The target was the HalOD1 output domain-containing protein from Salinigranum.

Target sequence: MADSDRHAVDGEPRQYSRDTTSPCSHAIVSAVATHLDCSPLDLEPLYLRVDPDALDALVDRQTGDTRTLSVSFGFAGCTVDADRHRIHVARDADTTLPDH

Starting nanobody, numbered sequentially along the chain: QVQLQESGGGLVQAGGSLRLSCAASGSDSRFPFMGWYRQAPGKEREFVAGIKYFGNTDYADSVKGRFTISRDNAKNTVYLQMNSLKPEDTAVYYCAVSRLFIYLGGEYFGRKGDYWGQGTQVTVSS

This is the structural model for those sequences.
């Protein structure tokens, strides 16, 4: 029951636990692809939004007196918040307000 | 280009309340961070409150317990409810938003926004 909900077909915000054996950048691409129910190859390149090597170094190499660090940005039509342990993803609503 | 429209400032007596609003518009208007800053005459601009897209909040110590930040992601709008106002809260309040935000847990990291509003005056009289 609790572990069956891999699909985010309704666009609800979801958290994805990170595999500790993969870099943050890879985890982000995988989580967003899962969230959108598509192949990672269908997504825009992550480097258009952030430098993947810098992101990995910043998030995954937290040591010493650094508490929890997270990075938030837009990617592939989603808002992403990532730290060492999890990727939080929400798809932007189709209902962007048109009153302009 | 991003446009920020602030409202809600004014003159209020000490102990009173005000609610600031800031609506962000423009193409590609996703903002992981939205926040409020203020600047009193002769002082540096200082952070007041910030909120991440997913709801996490952070506050300057001087306003904790009195101010509440919230956002409506569908409207790209951030709000600041200011209660128990004091004369030292008198300042121009600026809305700021960012497309990339780095948060260091327990402490707000950085005092920068990618886009800033023109500011709204809040004056608290004794």
């Amino acid at each position: 029951m609790a572990d069956s909900d891999r699909h985010a077909v309704d666009g609800e915000p979801r958290q994805y636990s990170r595999d500790t054996t993969s870099p943050c950048s890879h985890a982000i691409v995988s989580a967003v692809a899962t969230h959108l129910d598509c192949s990672p190859l269908d997504l825009e390149p992550l480097y258009l939004r952030v430098d993947p090597d810098a992101l990995d170094a910043l998030v995954d190499r937290q040591t010493g007196d650094t508490r929890t660090l997270s990075v938030s940005f837009g990617f592939a039509g989603c808002t992403v918040d990532a730290d060492r342990h999890r990727i939080h993803v929400a798809r932007d609503a189709d209902t962007t307000l048109p009153d302009h | 280009q991003v446009q920020l429209q602030e409202s809600g400032g004014g003159l209020v007596q000490a102990g009173g309340s005000l609610r600031l609003s800031c609506a962000a518009s423009g193409s590609d208007s996703r903002f992981p961070f939205m926040g409020w800053y203020r600047q009193a005459p002769g002082k540096e601009r200082e952070f007041v409150a910030g909120i991440k897209y997913f709801g996490n909040t952070d506050y300057a110590d001087s306003v904790k317990g009195r101010f509440t930040i919230s956002r409506d992601n569908a409207k790209n709008t951030v709000y600041l409810q200011m209660n128990s106002l004091k004369p030292e809260d008198t300042a121009v309040y600026y809305c700021a938003v960012s497309r990339l935000f780095i948060y260091l847990g327990g402490e707000y990291f950085g005092r920068k926004g990618d886009y800033w509003g023109q500011g709204t005056q809040v004056t608290v009289s004794s």

All structures and binding effects described here were predicted by computation, and none was measured.

The first variant carried glycine in place of Asp28, tyrosine in place of Phe54 and phenylalanine in place of Tyr103. In the starting nanobody, Asp28 formed a salt bridge with target Arg49, Phe54 lay against target Thr79, Asp81, His88, Val89 and Ala90, and Tyr103 shared a backbone hydrogen bond with target Ser70. Together the mutations were expected to reduce affinity greatly. No reliable bound structure emerged, and the loss could not be assigned to any one mutation. The starting design remained the parent, the best design so far and the basis for further changes.

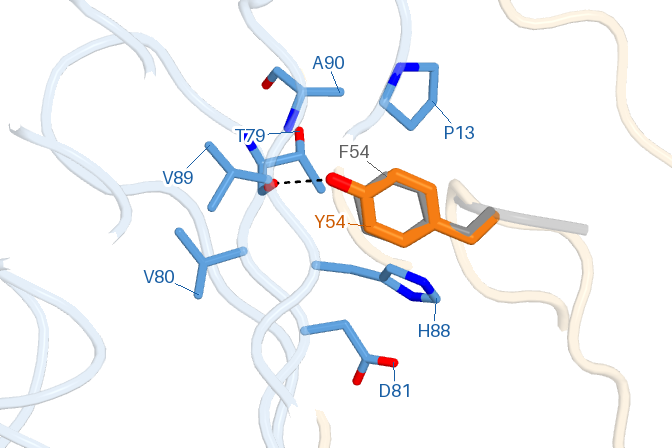
Tyrosine (orange) in place of Phe54 (gray), with target residues in blue, including Thr79, Asp81 and His88. Dashes in these pictures mark polar contacts in a single prediction; some don't hold up in repeat predictions, and the text doesn't count them.

Histidine was introduced in place of Leu100, a CDR3 residue that rested on target Phe73. This variant was expected to be a much weaker binder than the parent. It could not be placed on the target with confidence, possibly because the polar imidazole was a poor substitute for leucine beside a nonpolar ring.

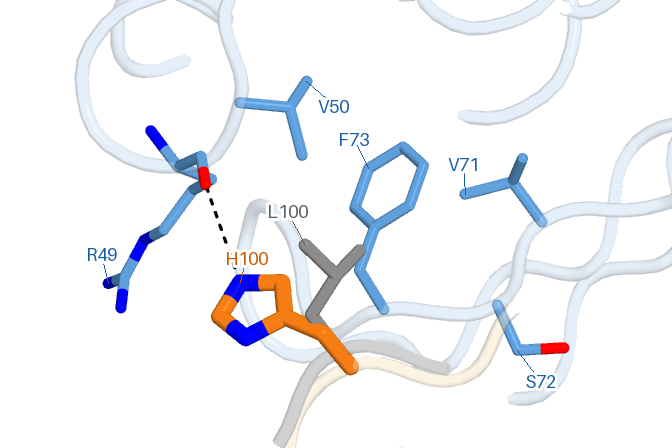
Histidine in place of Leu100, near target Val50 and Phe73.

In CDR2, leucine was tested in place of Lys52, which made a hydrogen bond to target Ser70 and a salt bridge with target Asp81. The mutation was expected to enhance affinity greatly, and the variant became the parent. Leu52 only grazed Asp81, but binder Tyr103 now packed against Ser70 and Asp81 and hydrogen-bonded to the latter. The benefit was probably indirect: removing the flexible, charged lysine seemed to let the tyrosine settle onto the same target residues.

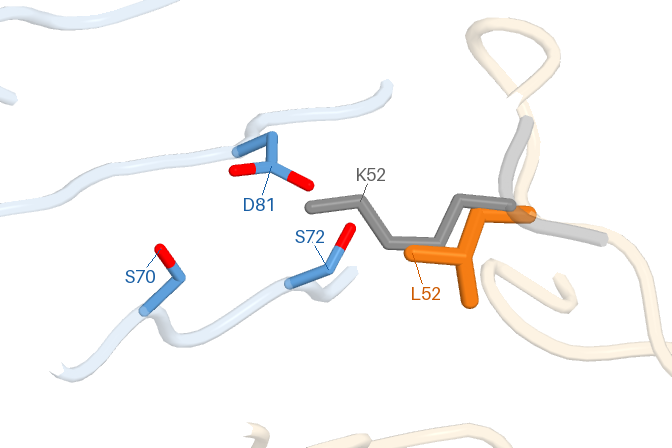
Leucine in place of Lys52, with target Ser70, Ser72 and Asp81.

Tyrosine in place of Leu104 altered a CDR3 side chain that touched target Arg67 and Leu69. Affinity was expected to stay about the same, and leucine was retained. The tyrosine met the same partners, suggesting that a larger ring had little to add there.

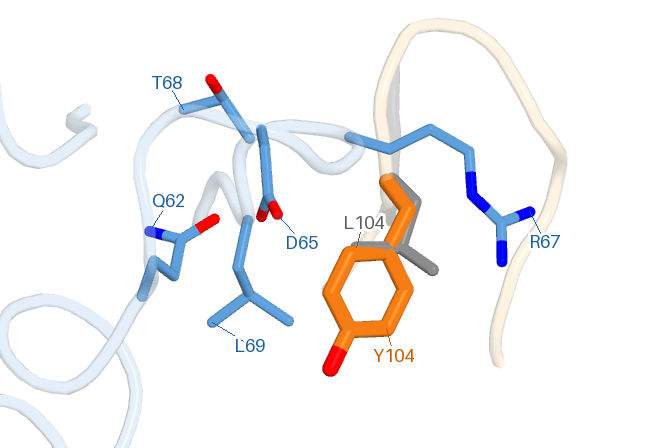
Tyrosine in place of Leu104, beside target Arg67 and Leu69.

Another CDR3 variant had valine in place of Ile102, which contacted a hydrophobic patch formed by target Leu58, Leu69 and Val71. It was expected to bind about as well as the parent and was not adopted. Valine kept Leu69 and Val71 but no longer reached Leu58, so that contact appeared dispensable.

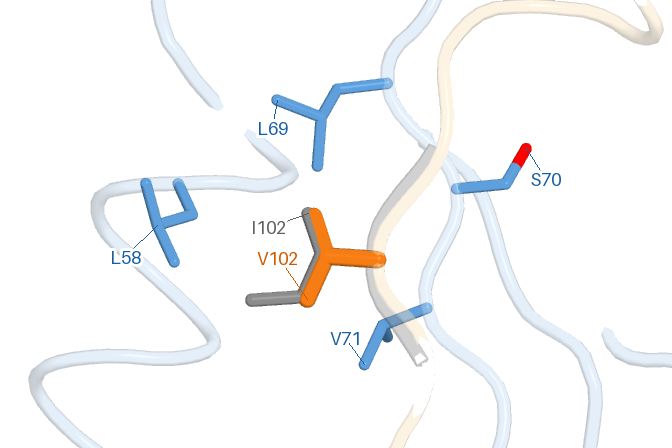
Valine in place of Ile102, with target Leu58, Leu69 and Val71.

In CDR1, serine was put in place of Arg30, which lay against target Gly74 and Asp92 and formed a salt bridge with the aspartate. The variant was expected to be a stronger binder and became the new parent. Ser30 exchanged those contacts for a hydrogen bond to target Thr79. A short polar side chain bonded to a strand may have cost less to hold in position than a long arginine reaching for a loop.

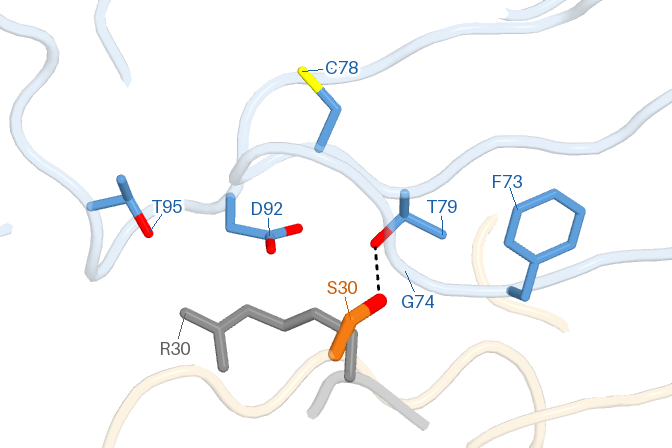
Serine in place of Arg30, with target Gly74, Thr79 and Asp92.

Aspartate in place of Glu107 shortened the CDR3 side chain that formed a salt bridge with target Arg67. No appreciable change in affinity was expected, and the parent kept glutamate. The salt bridge survived, which suggested that either length of acidic side chain could reach the arginine.

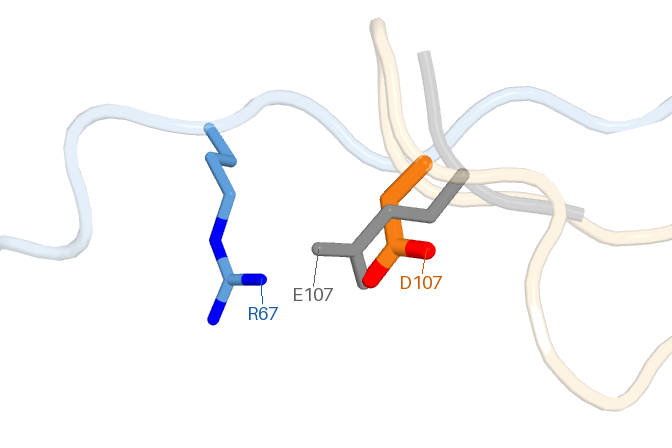
Aspartate in place of Glu107, with target Arg67.

The next variant combined alanine in place of Pro32, arginine in place of Tyr103 and tyrosine in place of Leu104. In the parent, Pro32 touched target Ser72 and Phe73, Tyr103 packed and hydrogen-bonded with target Ser70 and Asp81, and Leu104 touched target Leu69. The combination was expected to reduce affinity and was dropped.

Ala32 kept only Ser72. Arg103 preserved the backbone bond, added a hydrogen bond to Ser70 and formed a salt bridge with Asp81, but lost the tyrosine's packing. Tyr104 contacted target Arg67 and Leu69 and hydrogen-bonded to target Asp65, while binder Phe54 gained target Val80. As with Lys52, a positive charge beside Asp81 may have been worth less than a well-seated ring, although this variant did not isolate that effect.

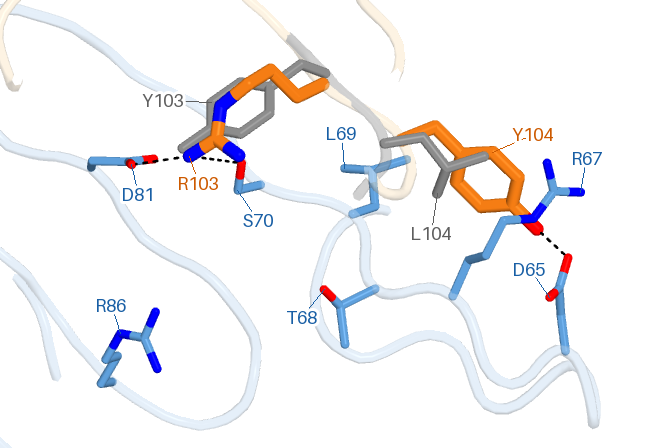
Arginine in place of Tyr103 and tyrosine in place of Leu104, with target Asp65, Arg67, Leu69, Ser70 and Asp81.

Glutamine was then tried in place of Leu100, the neighbor of target Phe73. The result was expected to be a weaker binder, so leucine stayed. Gln100 hydrogen-bonded to the backbone of target Arg49 but gave up Phe73. Taken with the histidine result, this suggested that nonpolar packing was worth more here than a polar interaction.

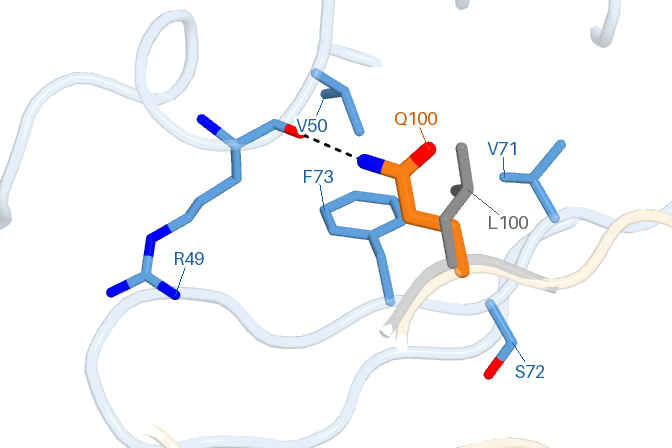
Glutamine in place of Leu100, with target Arg49, Val50 and Phe73.

Tryptophan in place of Phe54 enlarged the CDR2 ring that sat among target Pro13, Thr79, Asp81, His88, Val89 and Ala90. This mutation was expected to reduce affinity and was not kept. The indole gained target Val80, lost Pro13 and held the other contacts. The larger ring may have fitted less comfortably, though such similar contacts did not clearly explain the loss.

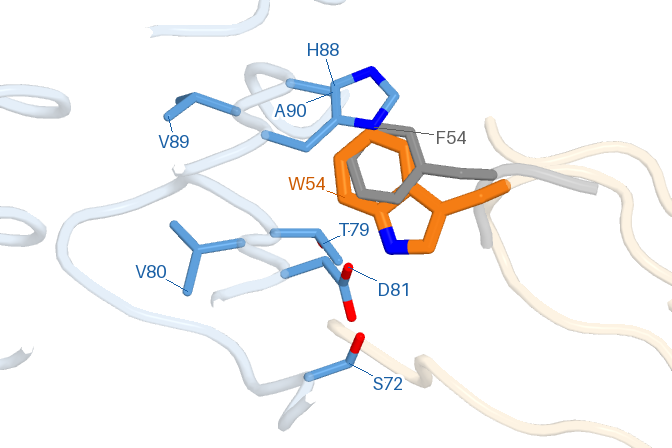
Tryptophan in place of Phe54, with target Thr79, Val80, Asp81 and His88.

Glutamate in place of Leu104 brought a negative charge to a position touching target Leu69. The variant was expected to bind much like the parent, which was retained. Glu104 lay against target Arg67 and Leu69 and formed a salt bridge with the arginine, while binder Ile102 lost its contact with Leu69. The gain and loss may have cancelled.

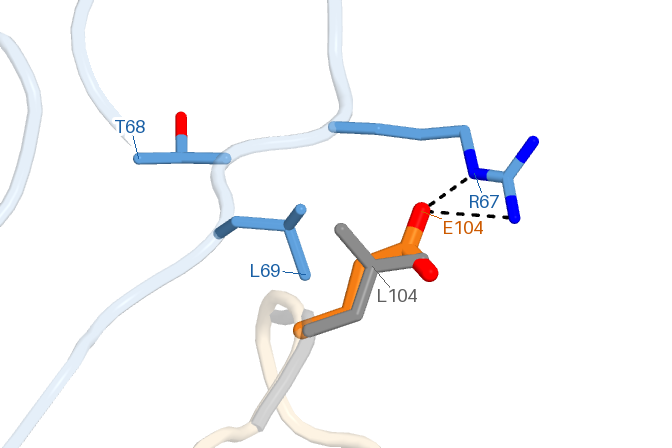
Glutamate in place of Leu104, with target Arg67, Thr68 and Leu69.

Histidine was also tested in place of Leu104, against target Leu69. It was expected to leave affinity essentially unchanged and was not carried forward. His104 maintained the Leu69 contact, which apparently could be supplied by side chains of quite different chemistry.

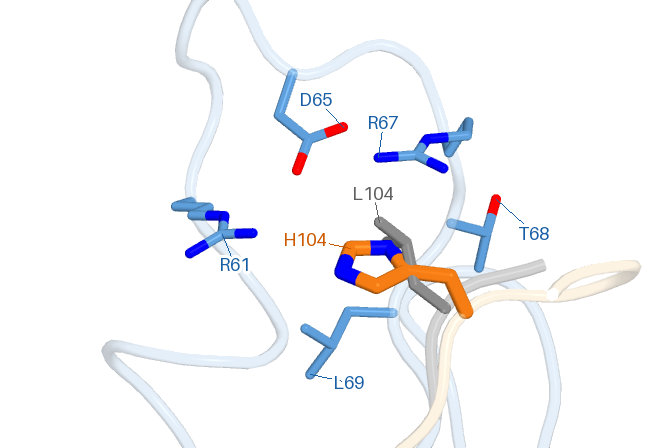
Histidine in place of Leu104, near target Asp65, Arg67 and Leu69.

Threonine in place of Ser29 added a methyl group to a CDR1 residue that only brushed target Asp92. Expected affinity was similar to the parent's, and serine remained. Thr29 made glancing contacts with target Asp92, Ala93 and Thr95, probably too peripheral to matter.

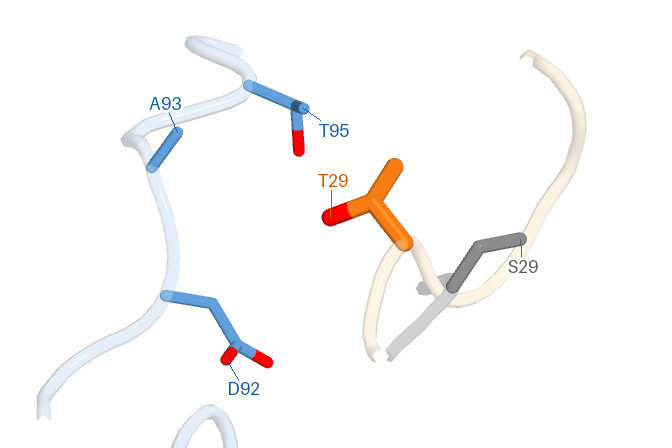
Threonine in place of Ser29, with target Asp92, Ala93 and Thr95.

Serine in place of Phe54 removed the ring that contacted target Pro13 and the strands bearing Thr79 and His88. This variant was expected to be a far weaker binder and was discarded. No dependable binding arrangement was found for it. A small hydroxyl side chain presumably could not cover the surface that phenylalanine had occupied.

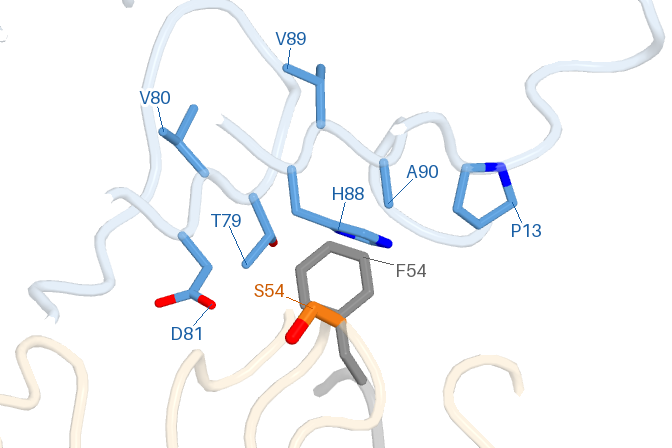
Serine in place of Phe54, with target Pro13, Thr79, Asp81 and His88.

At the adjacent position, aspartate was put in place of Tyr53, which leaned on target Thr79 and Ala90. The mutation was expected to reduce affinity sharply, and tyrosine was kept. The modelled complex was too uncertain to define new contacts. Lost aromatic packing was a plausible cause, as was added negative charge near a target surface that already carried Asp81 and Asp92.

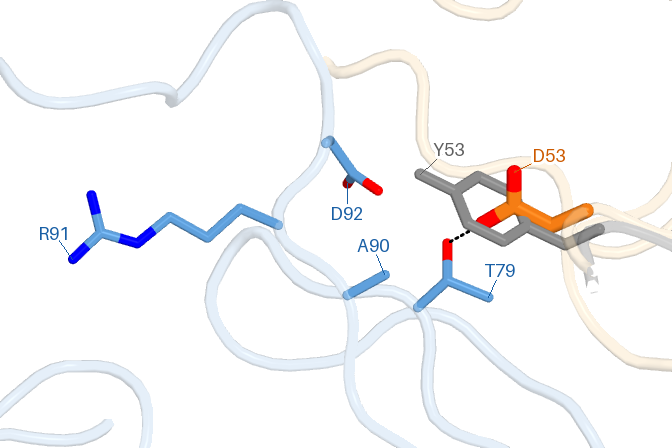
Aspartate in place of Tyr53, with target Thr79, Ala90, Arg91 and Asp92.

Histidine in place of Phe54 offered a smaller, polar ring to target Pro13, Thr79, Asp81, His88, Val89 and Ala90. A much weaker binder was expected, and the parent stood. His54 retained Thr79, Asp81 and His88 and hydrogen-bonded to His88, but lost Pro13, Val89 and Ala90. Elsewhere, binder Pro32 reached target Thr79 and binder Tyr53 bonded to the backbone of target Ala93. These additions apparently could not repay the lost nonpolar contacts.

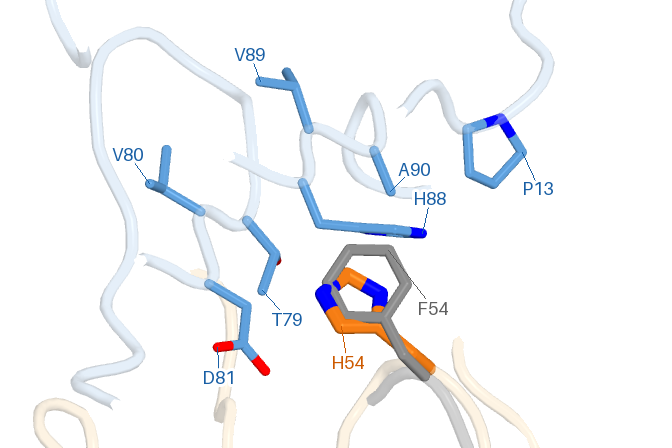
Histidine in place of Phe54, with target Pro13, His88, Val89 and Ala90.

Aspartate was introduced in place of Gly105, a CDR3 residue joined to target Thr68 by a backbone hydrogen bond. The mutation was expected to have little effect on affinity and was not adopted. Asp105 kept the bond and added packing against Thr68, suggesting that the backbone interaction did not require glycine.

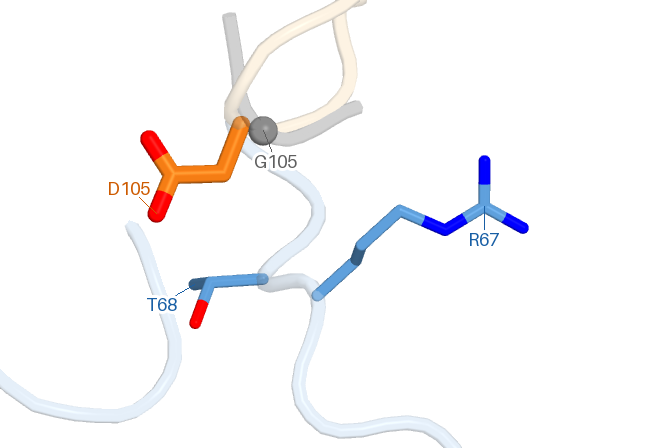
Aspartate in place of Gly105, with target Arg67 and Thr68.

A further variant carried alanine in place of Pro32, valine in place of Leu100 and serine in place of Phe109. Pro32 touched target Ser72 and Phe73, Leu100 also touched Phe73, and Phe109 in CDR3 had no persistent target contact. Together the mutations were expected to enhance affinity, and all three were kept.

Ala32 touched only Ser72, Val100 packed against target Val50 as well as Phe73, and Ser109 likewise found no steady partner. Binder Tyr53 gained a hydrogen bond to the backbone of target Ala93, and binder Phe54 gained target Val80. The smaller side chains may have let the loops seat more closely, but no mutation could be credited individually, and Ala32 had also appeared in an earlier variant with reduced predicted affinity.

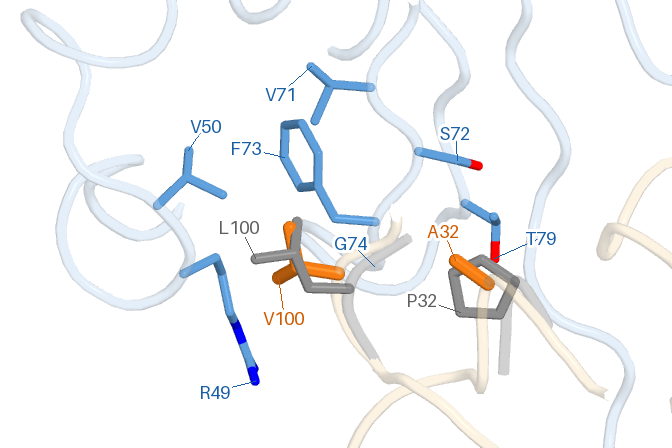
Valine in place of Leu100 and alanine in place of Pro32, with target Val50, Ser72 and Phe73.

This variant was the best design overall and was expected to be a much stronger binder than the starting nanobody. Its interface was modelled with confidence, and it differed from the start by Ser30, Ala32, Leu52, Val100 and Ser109.

Final sequence: QVQLQESGGGLVQAGGSLRLSCAASGSDSSFAFMGWYRQAPGKEREFVAGILYFGNTDYADSVKGRFTISRDNAKNTVYLQMNSLKPEDTAVYYCAVSRVFIYLGGEYSGRKGDYWGQGTQVTVSS

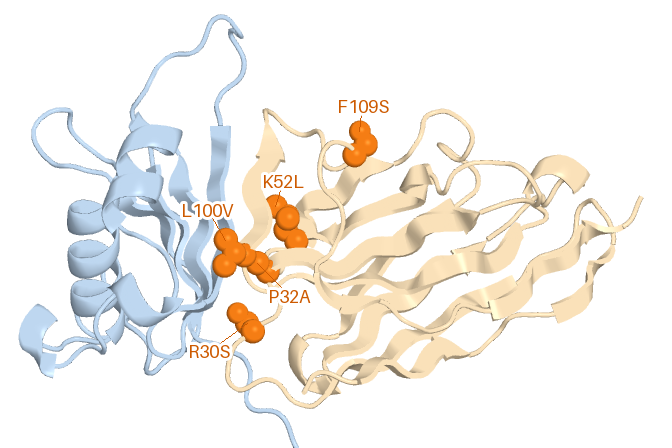
The final complex, with the target in pale blue, the binder in pale orange and the side chains that differ from the start as orange spheres.

Overall, the predictions favored a binder that paired its CDR3 backbone with the target and laid CDR2 aromatic rings on the nearby strands. Binder residues 101, 103 and 105 made backbone hydrogen bonds with target Ser72, Ser70 and Thr68, respectively. Phenylalanine was preferred at binder position 54, against target Pro13, Thr79 to Asp81 and His88 to Ala90, with tyrosine beside it at 53. Binder position 100 suited an aliphatic side chain against target Phe73. Leucine at 52 with tyrosine at 103 was the favored arrangement around target Asp81, and serine at 30 was preferred to arginine. Binder positions 29, 102, 104, 105 and 107 tolerated the mutations tried without a predicted gain.

The predictions disfavored polar residues at binder position 100, aspartate at 53, and smaller, more polar or bulkier replacements for Phe54. They also gave little reason to pursue salt bridges for their own sake: both single mutations expected to enhance affinity removed one, and new polar bonds at positions 54 and 100 did not make up for lost nonpolar packing.